Biochemist: The target is a bacterial DUF5666 domain-containing protein: MKYLIAIVCVVFMWSAPSYAQHAHGGEKGPNGGPMEDVAGIDAELMTSGNKITINVFDPKTTKPVATKNFTAAVMIASGSTRETVTLAPQGDNSLQGDAKSPVTAGATITLTIKTADGQSGQAKFKK

The starting nanobody is: QVQLVESGGGLVQPGGSLRLSCAASGFYMKYFSMNWVRQPPGKGLEWVSGISRLETTTTYADSVEGRFTIIRDNDKKMVYLQMTSLKTEDTAVYYCAKDKQYYDGVSRDPDGLESEGQGTQVTVSS

Predicted structure:
Amino acid sequence: MKYLIAIVCVVFMWSAPSYAQHAHGGEKGPNGGPMEDVAGIDAELMTSGNKITINVFDPKTTKPVATKNFTAAVMIASGSTRETVTLAPQGDNSLQGDAKSPVTAGATITLTIKTADGQSGQAKFKK
Amino acid sequence: QVQLVESGGGLVQPGGSLRLSCAASGFYMKYFSMNWVRQPPGKGLEWVSGISRLETTTTYADSVEGRFTIIRDNDKKMVYLQMTSLKTEDTAVYYCAKDKQYYDGVSRDPDGLESEGQGTQVTVSS
């Protein structure tokens, strides 16, 4: 009689609670812009003409987070138009860049961000 | 849309108690100090109480200290005012207000606050 040893590797952790998707347009953050949780931080989108700013906060302490060693870009989709804008550190807790044209109402803005400690993620905003 | 909706007011005798509630929506409440202000009959707005973003600091007007307690629940986006030992002088419309600015403290000046709701009437009468 041959013994069959079934190796059952149950490595599946309990499911993390499903994170509800953030509402389109986002609830407003500390400076009045839509805010999304991404890469372990809270990111607040501000647009003014061509200028795109991401303000970064710690979701637990609600305090600004230094962005010196972050990398980020946004992809702006407006109708058939697509533009990628690299964001650079600005001030103490912001990431900023300029689009070629003003960001119009109804545009979809997709942030890709990597934090100083290597966490990365994407968030979508609608203007 | 920022919205603040007050409830829980009513008619109560002197010495009685009430608990006011404020439901917040349209903003991340955890980023703002939250406050109660009131308007007595025929008078302007006066600040009653405030609570910091992280619940580390609560402050009260001298006239209510020891009798009123402000509480916030950031997960439920609720602010409460527990009122005890009510006096006829506490008769007013009570408003929930958020700080206009992101601020790590509590404002005591009604001009620095936004009240968005209709308020809730508290009447203390024999």

Structural biologist: Every structure and every verdict on binding here comes from computation rather than measurement.

Biochemist: Numbering sequentially along each chain, does Leu54Phe make the nanobody a better or a worse binder?

Structural biologist: A worse one, by prediction. Leu54 rests against Thr61 in a target loop. Phenylalanine also reaches the target's Thr62, but the pose shifts, so the ring may be too bulky for the original fit. The starting design remains the incumbent.

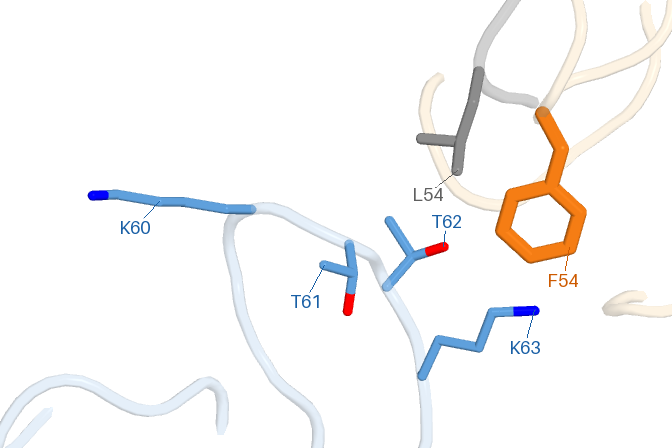
Leu54Phe, with the old side chain gray, the new one orange and target residues Lys60 through Lys63 blue. Dashes in these pictures mark polar contacts in a single prediction; only those that persist from model to model count as bonds in the text.

Biochemist: True or false: Tyr102His boosts affinity.

Structural biologist: False; predicted affinity falls. Tyr102 lies against the target's Pro30 and Phe57 and hydrogen-bonds to the backbone of its Thr62. With histidine, no reliable pose emerges. The smaller, more polar ring probably cannot both cover that hydrophobic patch and reach the backbone. Tyrosine stays.

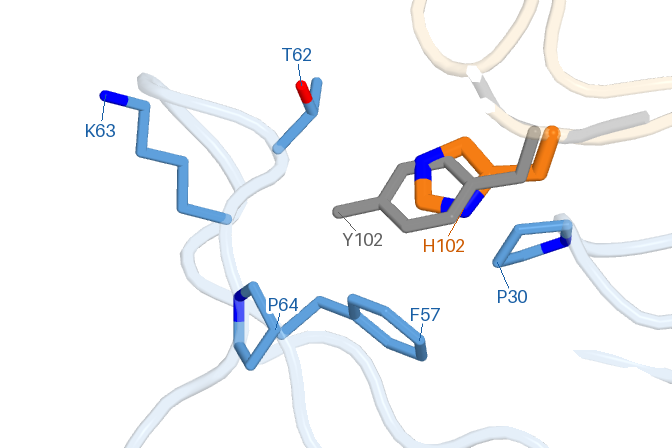
Tyr102His beside target Pro30, Phe57 and Thr62.

Biochemist: With Arg53Ile, is binding tightened or loosened?

Structural biologist: Greatly loosened, in the model. Arg53 hydrogen-bonds to target Thr62, which an isoleucine side chain cannot do, and the mutant cannot be placed with confidence. That suggests this loop suits a long, polar partner, and the incumbent keeps arginine.

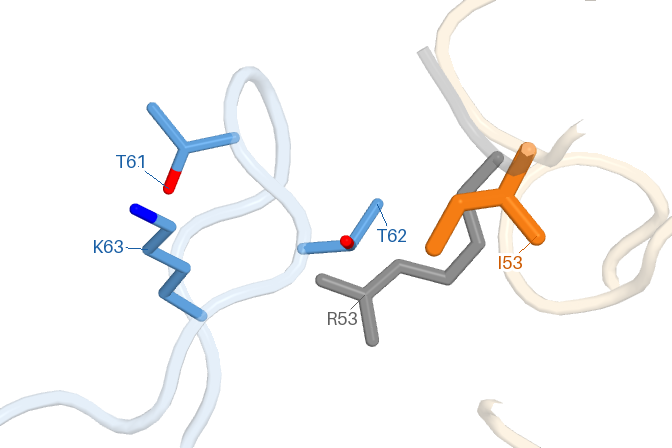
Arg53Ile near target Thr61, Thr62 and Lys63.

Biochemist: Is Tyr31Asn a better binder or a worse one?

Structural biologist: It is predicted to be far worse, and is dropped. Tyr31 nestles among the target's Pro30, Met35, Phe57 and Thr62 and hydrogen-bonds to Asp42 on a target strand. Asparagine can form hydrogen bonds but lacks the ring's reach and hydrophobic surface, which may be why no convincing complex appears.

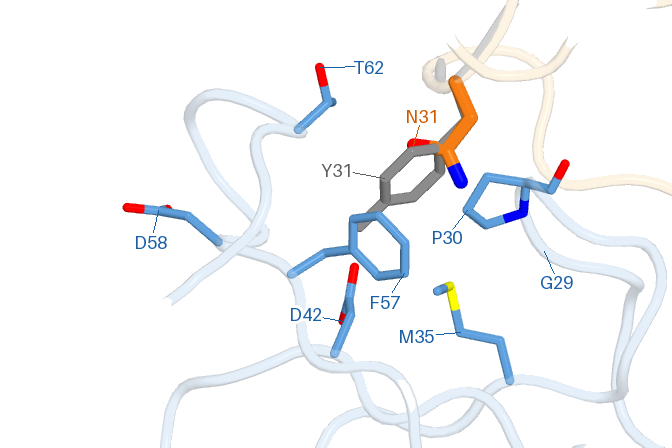
Tyr31Asn laid onto the incumbent's pose, among target Pro30, Met35, Asp42 and Phe57.

Biochemist: True or false: Phe27Asp, Tyr31Trp and Tyr102Leu together raise affinity.

Structural biologist: False; computed affinity drops sharply, so none is kept. Phe27 only grazes target Glu27 and Lys28, whereas both tyrosines combine ring packing with a hydrogen bond. The mutant has no trustworthy pose. Tryptophan may crowd its site and leucine lacks a hydroxyl, but no single change can be blamed.

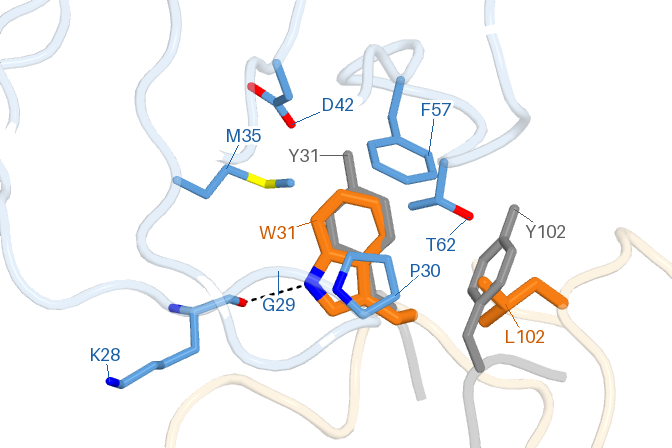
Tyr31Trp and Tyr102Leu with target Pro30, Met35, Asp42, Phe57 and Thr62.

Biochemist: Do Phe27Leu, Tyr28Glu and Phe32Tyr tighten or loosen binding?

Structural biologist: They are expected to loosen it greatly, and the incumbent stands. Tyr28 lies along target Glu27 and Met35, hydrogen-bonding to the target backbone at Lys28 and Met35, while the binder's Phe32 meets target Pro30. The mutant's placement is uncertain. Glutamate near the target's Glu27 could be repelled, though the smaller residue at 27 or the added hydroxyl at 32 might also matter.

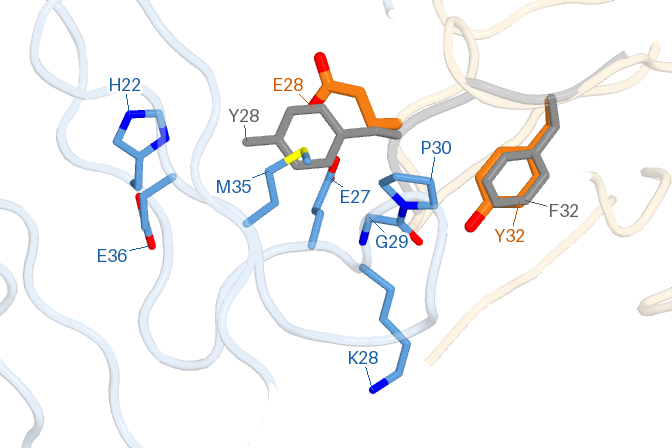
Tyr28Glu and Phe32Tyr laid onto the incumbent's pose, near target Glu27, Pro30 and Met35.

Biochemist: Do Arg53Glu, Leu54Ser and Tyr102Ile give a better or a worse binder?

Structural biologist: A worse one, as modelled, so they are set aside. The original residues hold the target's Thr61 and Thr62, with Tyr102 also covering its Pro30 and Phe57. None of the replacements keeps a stable contact. All are shorter, so lost reach is a plausible shared cause.

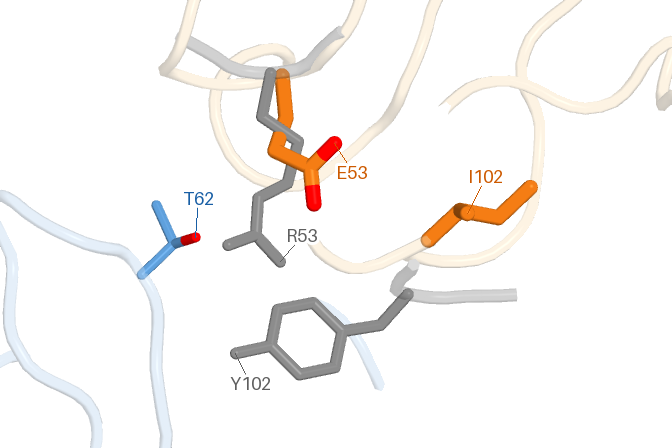
Tyr102Ile and Arg53Glu near target Thr62, with the old binder laid onto the new pose.

Biochemist: True or false: Tyr28Trp increases affinity.

Structural biologist: True, predicted affinity rises. Tryptophan keeps the packing against target Glu27 and Met35 and the main-chain hydrogen bond with Lys28. It gives up the bond to Met35's backbone but extends to Glu36 and Asp42 on the target's strands. The broader ring seems to repay that loss, and this mutant becomes the incumbent.

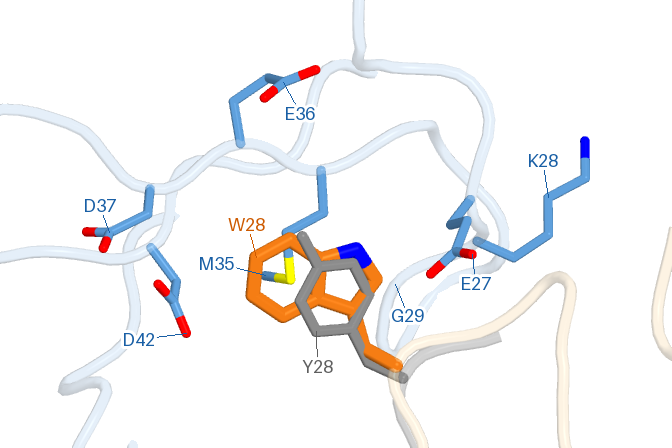
Tyr28Trp against target Glu27, Met35, Glu36 and Asp42.

Biochemist: With Lys30His, is binding tighter or looser?

Structural biologist: Looser, by prediction. Lys30 forms a salt bridge with target Asp42, hydrogen-bonds to the backbone of target Pro59 and leans on Thr62 in the same loop. Histidine retains only the Thr62 contact, presumably because it is shorter and mostly uncharged. Lysine stays.

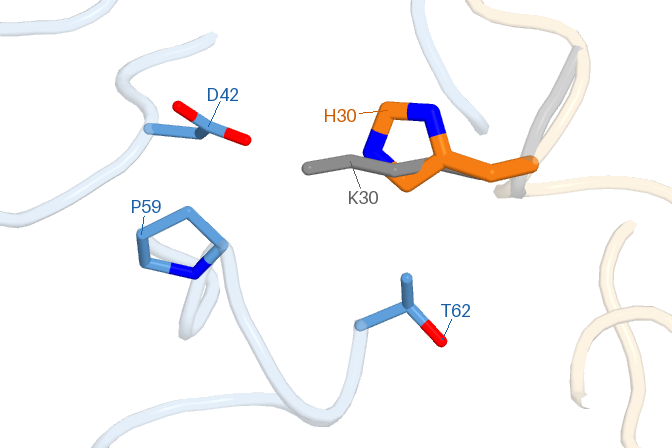
Lys30His with target Asp42, Pro59 and Thr62, the old binder laid onto the new pose.

Biochemist: Does Thr56Gly make the binder better or worse?

Structural biologist: Better, in the model, and it joins Trp28 in the incumbent. Neither threonine nor glycine touches the target consistently, but the binder's Arg53 gains a hydrogen bond to the backbone of target Thr62. Glycine's backbone freedom may let the binder loop settle more favorably.

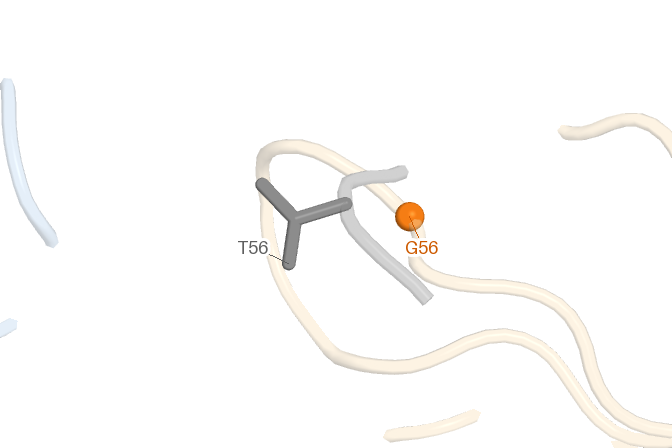
Thr56Gly, with the old binder laid onto the new pose and no target residue close enough to draw.

Biochemist: True or false: combining Phe27Tyr, Lys30Arg and Tyr31Val boosts affinity.

Structural biologist: False; expected affinity falls steeply, and the incumbent is unchanged. Phe27 now rests on target Lys28, while Lys30 and Tyr31 both engage target Asp42. The mutant finds no dependable pose. Arginine preserves the charge, whereas valine removes both ring and hydroxyl, making it a natural suspect, though the changes are not separated.

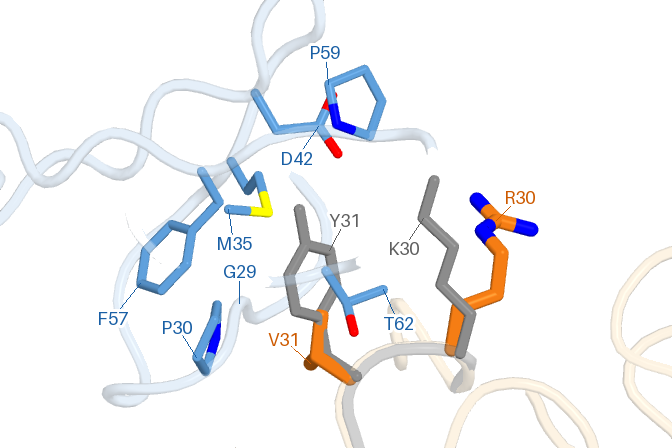
Tyr31Val and Lys30Arg laid onto the incumbent's pose, with target Met35, Asp42, Phe57 and Pro59.

Biochemist: Does Gly112Asp tighten or loosen binding?

Structural biologist: Seemingly neither; the prediction is about level. Neither residue makes a lasting target contact, so the added charge appears to have little to act on. The incumbent keeps glycine.

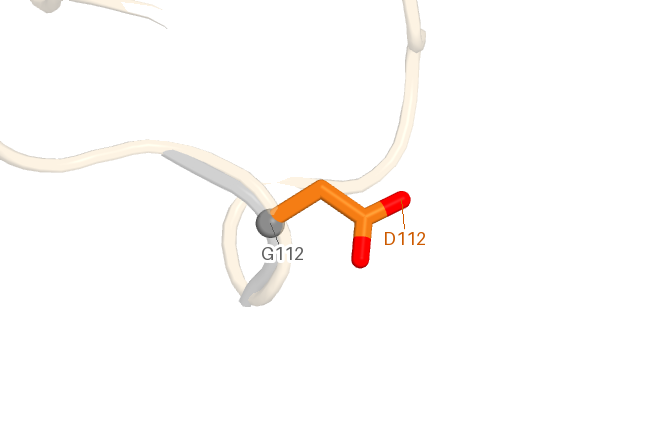
Gly112Asp, with the old binder laid onto the new pose and no target residue within drawing range.

Biochemist: Is the binder better or worse with Trp28Arg, Arg53Pro and Leu54Val?

Structural biologist: Far worse, as computed, and none carries forward. Arg28 makes salt bridges with target Asp37 and Asp42, and the binder's Asp104 gains one with target Lys63. But Pro53 loses arginine's hydrogen bonds to target Thr61 and Thr62, Val54 merely brushes that loop, and Tyr102 leaves target Phe57. New charge pairs apparently cannot make up for the lost packing and hydrogen bonds.

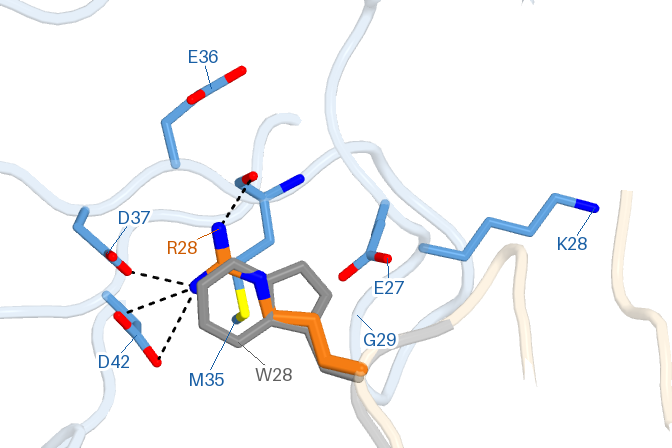
Trp28Arg near target Glu27, Met35, Asp37 and Asp42.

Biochemist: True or false: Trp28Ile improves affinity.

Structural biologist: False; modelled affinity goes down. Isoleucine still meets target Glu27 and Met35 and keeps the backbone bond with Lys28, but no longer reaches Glu36 or Asp42. The binder's Phe27 and Tyr102 also lose their packing against target Lys28 and Phe57, respectively. A broad ring here may help seat the wider interface, and tryptophan stays.

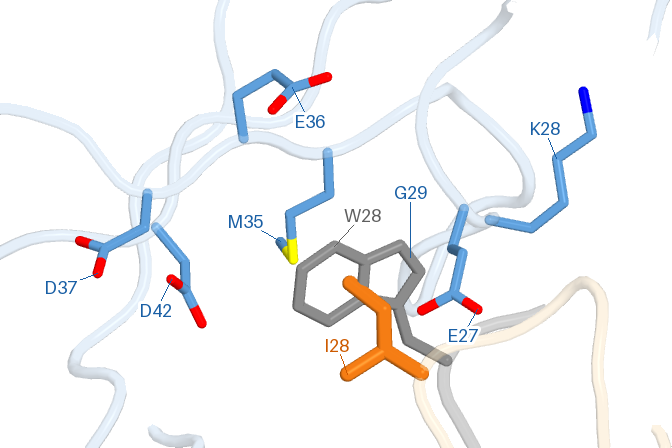
Trp28Ile beside target Glu27, Met35, Glu36 and Asp42.

Biochemist: With Gly26His, Phe32Arg and Tyr102Phe, is binding tightened or loosened?

Structural biologist: Much loosened, by prediction, so the incumbent holds. His26 loses glycine's backbone bond with target Lys28 and only skims Glu27. Arg32 abandons target Gly29 and Pro30, while Phe102 sits on those residues without tyrosine's contacts to Phe57 and Thr62. The pose shifts, Phe27 comes off target Lys28, and Arg53 loses its bond to target Thr61. Any of the changes could be responsible.

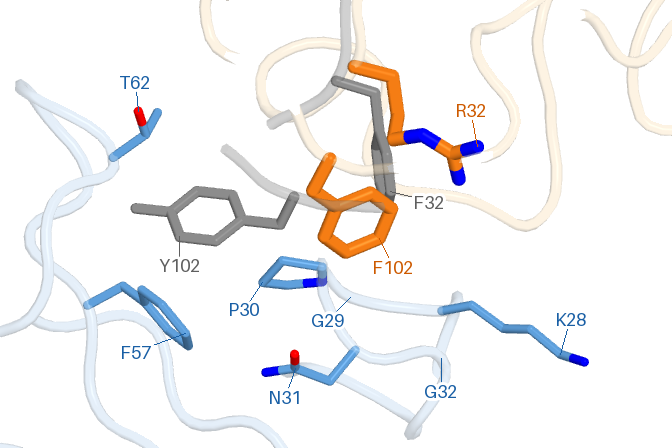
Tyr102Phe and Phe32Arg with target Gly29, Pro30, Phe57 and Thr62.

Biochemist: Do Tyr103Ser, Pro110Leu and Gly112Asp make a better or a worse binder?

Structural biologist: A better one, in the model, and all are kept. None of these positions steadily touches the target before or after, so the contacts do not explain the gain. The pose shifts, perhaps because the binder loop carrying Tyr102 rearranges. Gly112Asp alone is about neutral, but its role in this combination is unknown.

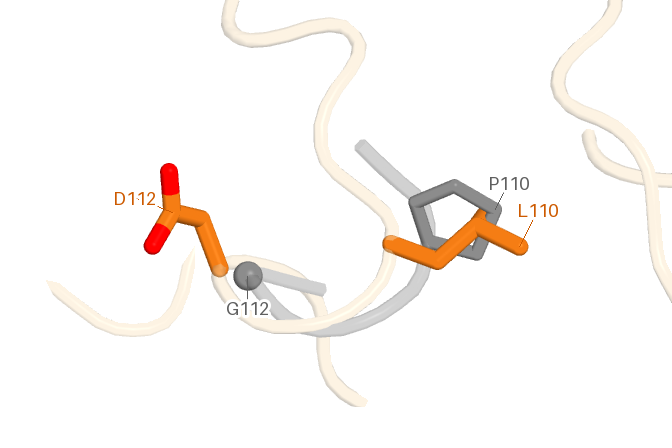
Pro110Leu and Gly112Asp, with the old binder laid onto the new pose and no target residue near enough to show.

Biochemist: Which design is best overall?

Structural biologist: That mutant, which carries Tyr28Trp, Thr56Gly, Tyr103Ser, Pro110Leu and Gly112Asp. It is predicted to bind far better than the start, with a confidently modelled interface. Its sequence is: QVQLVESGGGLVQPGGSLRLSCAASGFWMKYFSMNWVRQPPGKGLEWVSGISRLEGTTTYADSVEGRFTIIRDNDKKMVYLQMTSLKTEDTAVYYCAKDKQYSDGVSRDLDDLESEGQGTQVTVSS

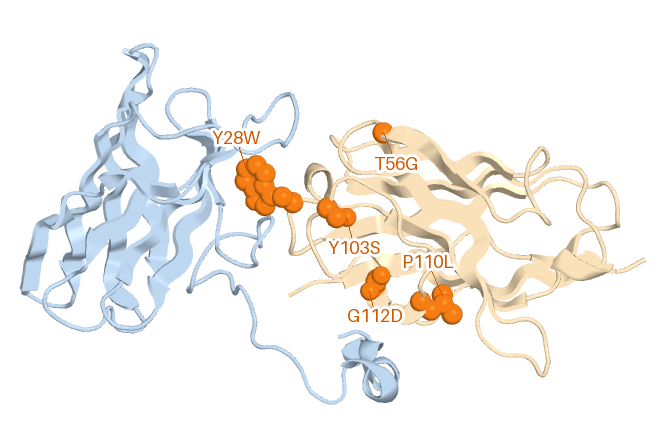
The whole final complex, with the target pale blue, the binder pale orange and side chains that differ from the start as orange spheres.

Biochemist: What does this target want from a binder?

Structural biologist: The predictions favor aromatic rings supported by well-placed polar groups. Tyrosines at binder positions 31 and 102 cover the target's Pro30 and Phe57 while hydrogen-bonding to its Asp42 and Thr62, respectively. Position 28 does best with a broad tryptophan spanning target Glu27, Met35 and the acidic strand residues nearby. Long, positive side chains suit positions 30 and 53: lysine pairs with target Asp42, and arginine hydrogen-bonds to target Thr61 and Thr62, where Leu54 also packs.

Around these, the favored design keeps backbone bonds from Gly26 and Trp28 to target Lys28, Phe27 against that same residue, Phe32 on target Gly29 and Pro30, and a salt bridge from Lys77 to target Glu27. The predictions argue against shrinking the rings at 28, 31 or 102, shortening and neutralizing 30 or 53, or putting a bulky ring at 54. They leave room for gains away from direct contact, as with glycine at 56.